# Designing a minibinder against UPF0145 protein AFE_2788

This site on AFE_2788, a UPF0145 protein from Acidithiobacillus, poses a mixed chemical problem. A strand offers backbone hydrogen bonds, nonpolar side chains flank it, and a neighbouring helix carries both acidic and basic groups. The starting design, a 63-residue minibinder, lays its first strand along the target's strand and its helix beside it.

Target sequence: MSAEQKPVLILTINDCPGMRVVRVIGPVYGTGVRSRNIIGNLLGGVRALFGGKQAGYLNMIAQTRDDALEQLAEHARSLGANAVLGMRFDSGEFDAGQGQAMNEVTAYGTAVVVEVQ

Starting binder: PYIVFIEEDEDERDEDGRPVFHAYIRDADDDEDDPAPRWRRERLNWAEFIELSREVVLEALAQ

Predicted complex (target, then binder):
Amino acid sequence: MSAEQKPVLILTINDCPGMRVVRVIGPVYGTGVRSRNIIGNLLGGVRALFGGKQAGYLNMIAQTRDDALEQLAEHARSLGANAVLGMRFDSGEFDAGQGQAMNEVTAYGTAVVVEVQ
Amino acid sequence: PYIVFIEEDEDERDEDGRPVFHAYIRDADDDEDDPAPRWRRERLNWAEFIELSREVVLEALAQ
């Protein structure tokens, strides 16, 4: 039987209070990319009046960050880490052509092994 | 939990002047459309942040 997925603790601060860093492994990263339909926004002006807040905003932000965090966590696990410290998001936008803008989110930090004291 | 992400609030502080934290918890559950807000815990004070962080690490070690 394969082992269960172990939780990974991801912190934006550079410290892990109440715990001890046993091993510093190194940098880890994960990337999420989601499209933003600029052409659809123009054609769906009536749609934006109906669901702008409830649909596009929450789904896009949550999914892009979740994608990046999932890849970051898997990268850390593959190296034997149980935690990532100093995690930051770096985001950008690029043009994929034909009015389609893409949002990219990269999560990066320092993978470590920590123990509870 | 599969992933526990905890971020420092940029501005908000608790009664002791320490940062407030927000936690985003993702389980290994196959049902991704669960409407419960179990994946988010907001405005953790310092003690709550430490307690959650320690619990996550203890779960990893128990495996």

All structures and outcomes here are computed predictions, and none has been checked by experiment. Each candidate is made from the parent sequence, meaning the best design so far, and its swaps carry forward only if it improves on that parent.

## Candidate 1

Swapping F to L at position 5, F to R at position 49 and R to I at position 54 sharply decreases the binder's predicted affinity. In the parent, strand residue F5 sits among target I10, T12, L69, M87 and F89. On the binder's helix, F49 covers target L11, I13 and P17, while R54 meets target V116. The candidate cannot be placed reliably. Removing aromatic rings from largely nonpolar surfaces is a plausible cause, but no single swap can be blamed.

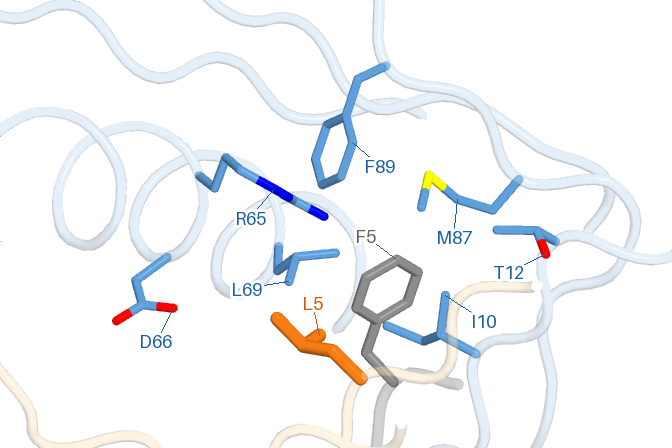
F to L at position 5 is overlaid on the parent's pose near target I10, L69, M87 and F89, with the old side chain gray, the new one orange and target residues blue. In every panel, a dashed line is a polar contact in that particular model; the text counts only contacts that most of the models share.

## Candidate 2

The binder with I to F at position 3 is a stronger predicted hit than the parent sequence. In the first strand, I3 touches target E70 and A73. The ring keeps these contacts and reaches target V8, I10 and L69, probably burying more nonpolar surface between strand and helix. Binder W39 also gains a hydrogen bond to target D66, though some packing is lost elsewhere. F3 carries forward.

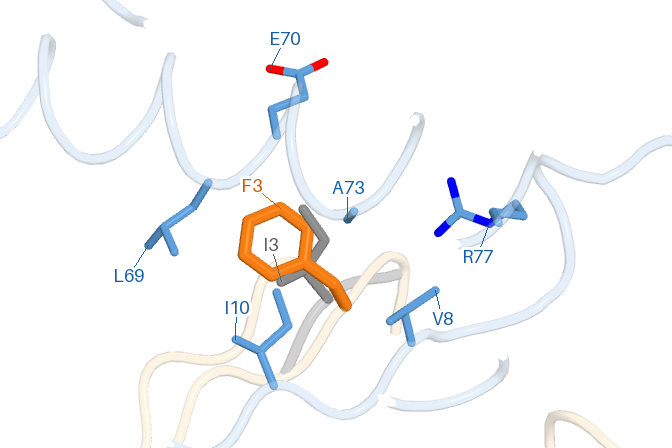
I to F at position 3 is shown with target V8, I10, L69, E70 and A73.

## Candidate 3

Set against the parent sequence, the variant with F to E at position 5 and V to D at position 56 has far inferior modelled binding. Acids replace both the ring beside target M87 and F89 and the helix valine resting on target P7 and L9. No dependable bound arrangement emerges. Either swap could be costly, since a carboxylate gives up water to enter a nonpolar site and gets little in return.

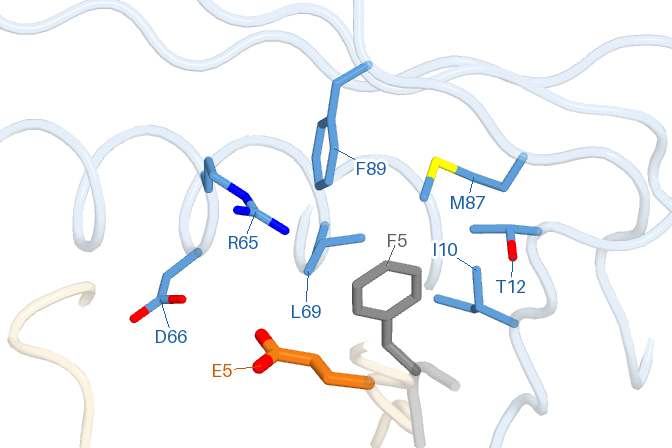
F to E at position 5 is overlaid on the parent's pose among target I10, T12, L69, M87 and F89.

## Candidate 4

Carrying Y to S at position 2, the binder is predicted to bind like the parent sequence. At the start of the binder's strand, Y2 lies against target E70 and R77. Serine gives up that packing but hydrogen-bonds to target E70 and pairs its backbone with target V8, keeping the backbone bond to R77. The gains and losses appear to cancel, and Y2 stays.

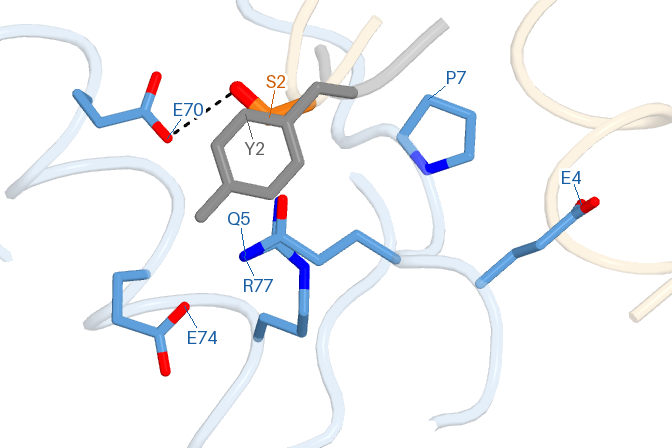
Y to S at position 2 is shown with target P7, E70, E74 and R77.

## Candidate 5

Within the binder, F to D at position 3 and E to R at position 7 decrease computed affinity. D3 forms a salt bridge with target R77 and a hydrogen bond to the backbone of V8, but loses the ring's contacts with target I10, L69 and E70. Further along the strand, R7 touches target T12 as E7 does. The new polar contacts seem insufficient to repay the lost packing, although the charge reversal at position 7 may also contribute.

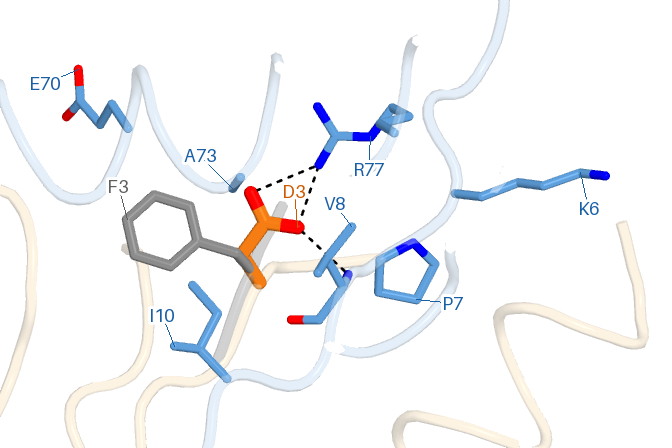
F to D at position 3 is shown with target V8, I10, E70, A73 and R77.

## Candidate 6

With Y to S at position 2, E to A at position 15 and A to N at position 60, the binder is a stronger predicted hit than its parent. S2 repeats its contacts from candidate 4, and loop position 15 has no lasting target contact in either form. Near the end of the helix, A60 touches only target P7, whereas N60 also reaches target K6 and N82 and hydrogen-bonds to the P7 backbone. That amide is a plausible source of the gain, but its effect is not isolated. All three swaps carry forward.

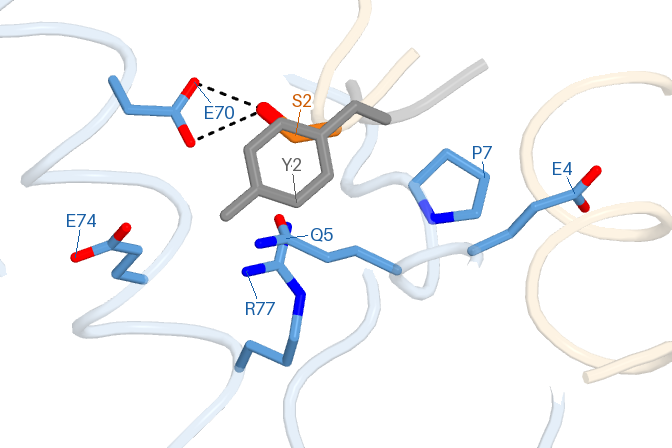
Y to S at position 2 appears beside target Q5, P7, E70 and R77.

## Candidate 7

The variant with F to I at position 3 and N to D at position 60 is inferior to the parent sequence in predicted binding. I3 no longer reaches target I10 and L69. D60 loses target N82 and the bond to the P7 backbone, as expected of a carboxylate that cannot donate a hydrogen bond to a carbonyl. Either loss may matter.

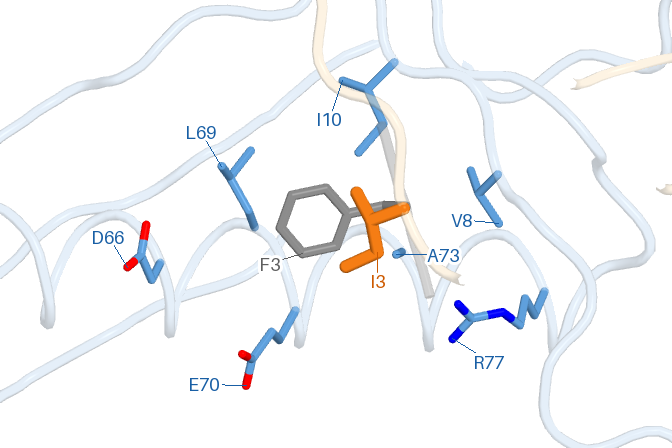
F to I at position 3 is shown with target I10, L69, E70 and A73.

## Candidate 8

Carrying E to S at position 32, P to V at position 35 and W to Y at position 39, the binder is expected to bind like its parent. All three are loop positions. Residue 32 has no persistent target contact, and residue 35 only grazes target N59, before and after. Y39 loses the tryptophan's contact with target D66, which suggests that this contact is dispensable here.

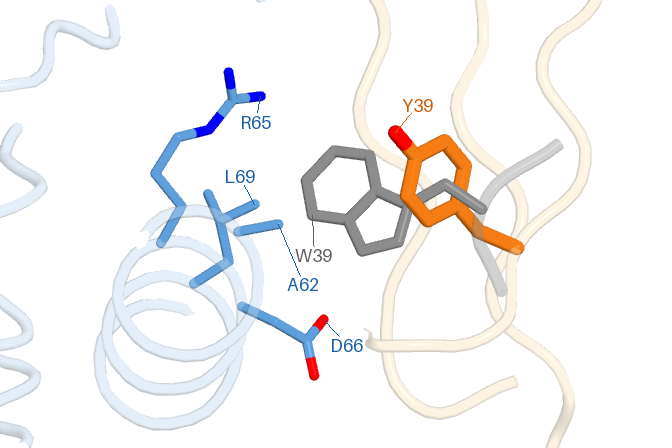
W to Y at position 39 is shown with target A62, R65, D66 and L69.

## Candidate 9

Swapping F to R at position 21 and F to D at position 49 greatly decreases predicted affinity. F21, in the binder's second strand, rests on target I13, which arginine hardly reaches. D49 leaves the patch formed by target L11, I13 and P17, and binder I6 loses its backbone pairing with target T12. Charged groups appear ill suited to this nonpolar patch, and a new salt bridge from binder E7 to target R65 does not compensate.

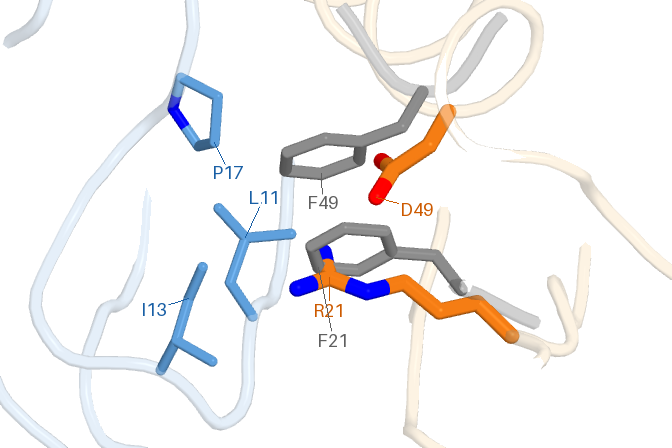
F to D at position 49 and F to R at position 21 are shown with target L11, I13 and P17.

## Candidate 10

The binder with S to Y at position 2 and W to Y at position 39 is modelled as a comparable hit to the parent sequence. Y2 trades serine's hydrogen bonds to target V8 and E70 for packing against E70 and R77 and hydrogen bonds to E74 and R77. Y39 again lets go of target D66. Position 2 seems to accept either arrangement, and the parent is unchanged.

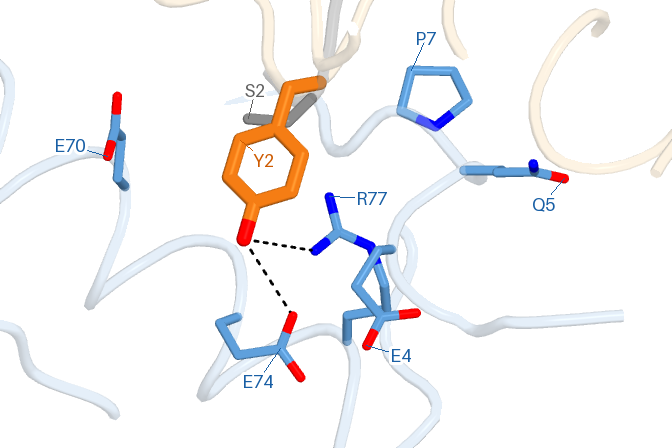
S to Y at position 2 is shown with target E70, E74 and R77.

## Candidate 11

Set against the parent sequence, the variant with F to D at position 49 has far inferior computed binding. The ring's contacts with target L11, I13 and P17 vanish, and binder I6, E7 and E8 lose contacts with target T12. This swap alone is therefore enough for a loss like that of candidate 9. The helix's phenylalanine probably both covers the patch and steadies the neighbouring strand pairing.

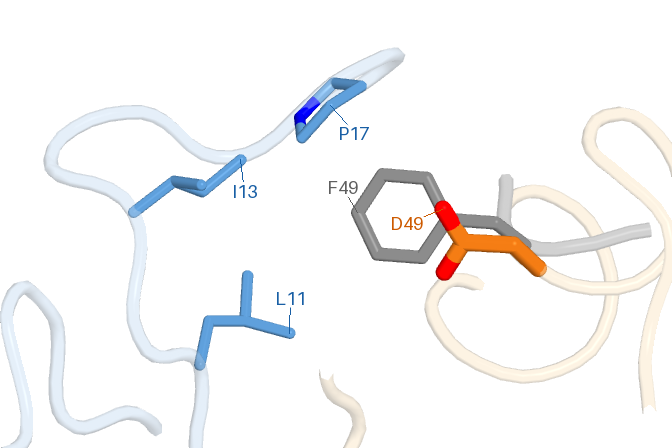
F to D at position 49 is shown with target L11, I13 and P17.

## Candidate 12

Carrying S to K at position 2 and F to T at position 3, the binder is predicted to bind worse than its parent. K2 loses the hydrogen bonds to target V8, E70 and R77 and merely brushes P7. T3 hydrogen-bonds to target R77 and the V8 backbone but gives up I10, L69, E70 and A73. As in candidate 5, polar contacts seem a poor substitute for packing at position 3, though the lysine may share the blame.

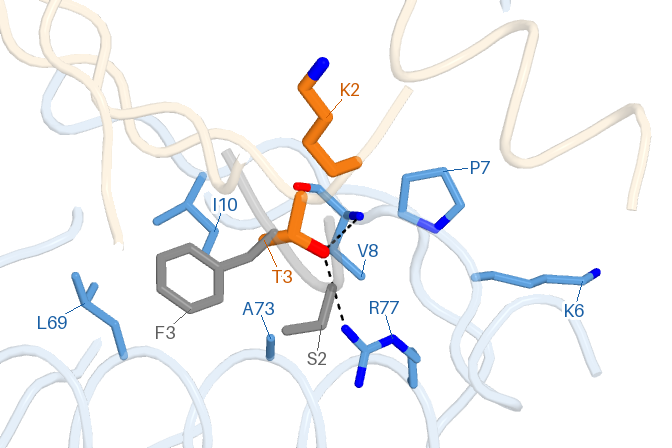
F to T at position 3 and S to K at position 2 are shown with target P7, V8, I10, L69 and R77.

## Candidate 13

Within the binder, F to I at position 3 and W to Y at position 39 together increase predicted affinity. I3 withdraws from target I10 and L69 while keeping E70 and A73. Where W39 touches only target D66, Y39 also meets L69 and hydrogen-bonds to E70. Binder R38 gains a hydrogen bond to the backbone of target Q63, though it also approaches the like-charged target R34.

Neither swap appears in an earlier improvement, and with F3 present, Y39 makes no sustained target contact. A reasonable inference is that the smaller isoleucine leaves room for tyrosine on the target's helix. Both swaps carry forward.

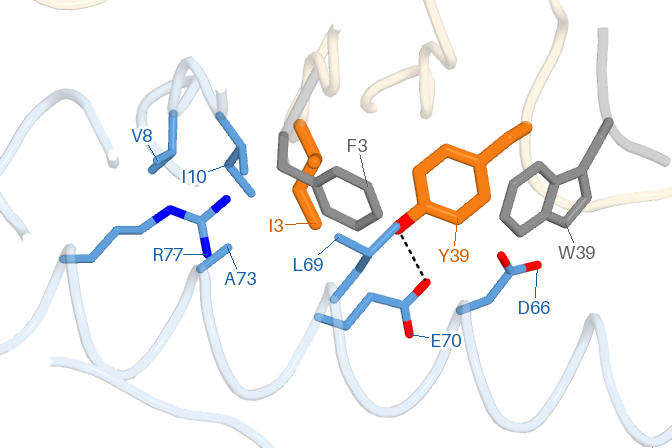
F to I at position 3 and W to Y at position 39 are shown with target I10, D66, L69, E70 and A73.

## Candidate 14

With V to W at position 4 and I to Y at position 6, the binder is a much weaker predicted hit than the parent sequence. V4 pairs its backbone with target V8 and I10, but W4 holds only I10. Y6 keeps the isoleucine's contacts along target L9 to T12. Elsewhere, binder E8 loses its bond to target T12 and binder F49 slips off target I13. The added bulk may distort the fit along the paired strands.

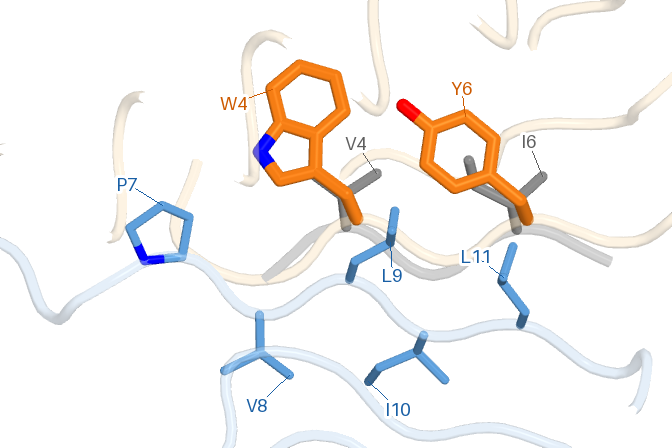
I to Y at position 6 and V to W at position 4 are shown along target P7 to L11.

## Candidate 15

The variant with R to K at position 26, W to K at position 46 and N to T at position 60 is far inferior to its parent in modelled binding. In the second strand, K26 keeps the salt bridge to target E70 but not the packing. On the helix, K46 loses the tryptophan's contact with target P17. T60 leaves target K6 and hydrogen-bonds to N82 instead of the P7 backbone. Uncovering target P17 may be costly, but these effects cannot be separated.

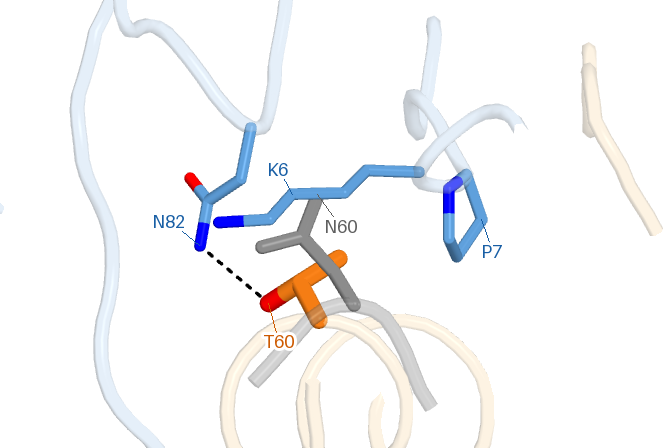
N to T at position 60 is shown with target K6, P7 and N82.

## Candidate 16

Carrying F to Y at position 5, the binder is expected to bind like the parent sequence. Both rings sit against target I10, T12, L69, M87 and F89. The site appears to tolerate the hydroxyl without rewarding it, and F5 stays.

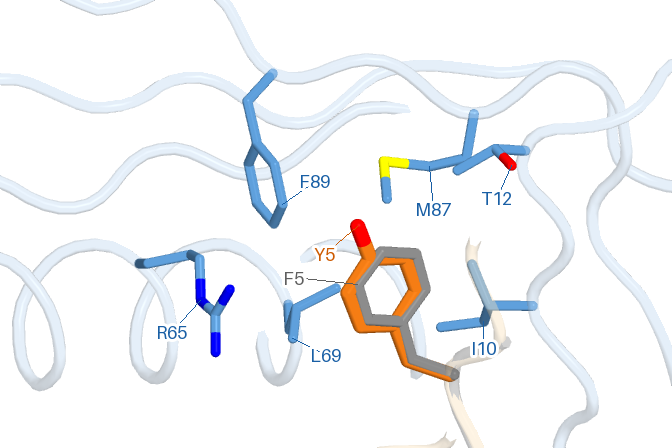
F to Y at position 5 is shown with target I10, T12, L69, M87 and F89.

## Candidate 17

Swapping I to W at position 50 decreases the binder's predicted affinity. On the helix, I50 touches target P17, and tryptophan extends to G18 as well. However, binder W46 loses target P17, and binder E8 loses target T12 and I13. The large ring probably displaces more useful contacts than it adds, so I50 stays.

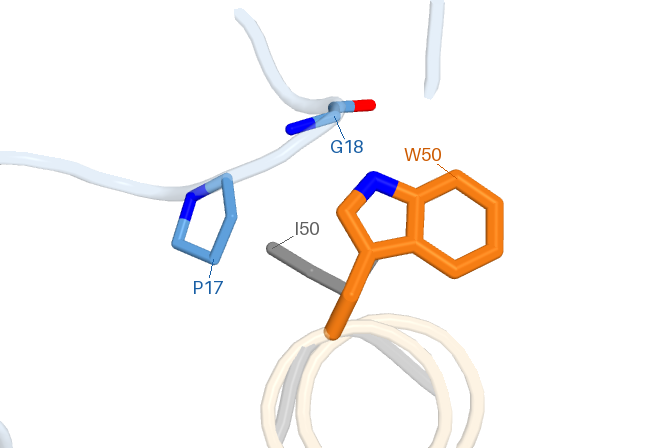
I to W at position 50 is shown with target P17 and G18.

## The resulting design

Candidate 13 is the best overall, with predicted binding far better than the starting design's. It carries Y to S at position 2, E to A at position 15, W to Y at position 39 and A to N at position 60. Position 3 is back to its original isoleucine.

Final binder: PSIVFIEEDEDERDADGRPVFHAYIRDADDDEDDPAPRYRRERLNWAEFIELSREVVLENLAQ

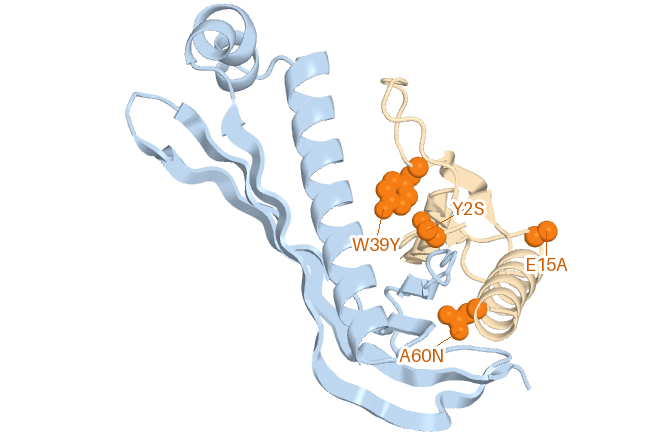
The whole final complex is shown with the target pale blue, the binder pale orange and the side chains that differ from the start as orange spheres.

## What this target wants

The predictions favor a binder strand whose backbone pairs with target V8, I10 and T12. Along it, they favor compact nonpolar side chains at positions 4 and 6 and an aromatic ring, F or Y, at position 5. Position 2 accepts S or Y. Position 3 does best when nonpolar and chosen together with position 39: F is preferred alongside W39, but I with Y39 is the best pairing tried.

On the binder's helix, F49 over target I13 and P17 has the clearest support, with W46 and a moderately sized I50 beside it. Binder V56 and V57 cover further nonpolar surface, and N60 offers a hydrogen bond donor to the target's P7 backbone. Binder R26 and R38 form salt bridges with the acids of the target's helix, though neither is tested alone.

The predictions disfavor aspartate at position 49 and tryptophan at position 50. With less certainty, because the swaps come in groups, they also argue against charges at positions 5, 21, 46 and 56, polar residues at position 3, and bulky rings at positions 4 and 6 together.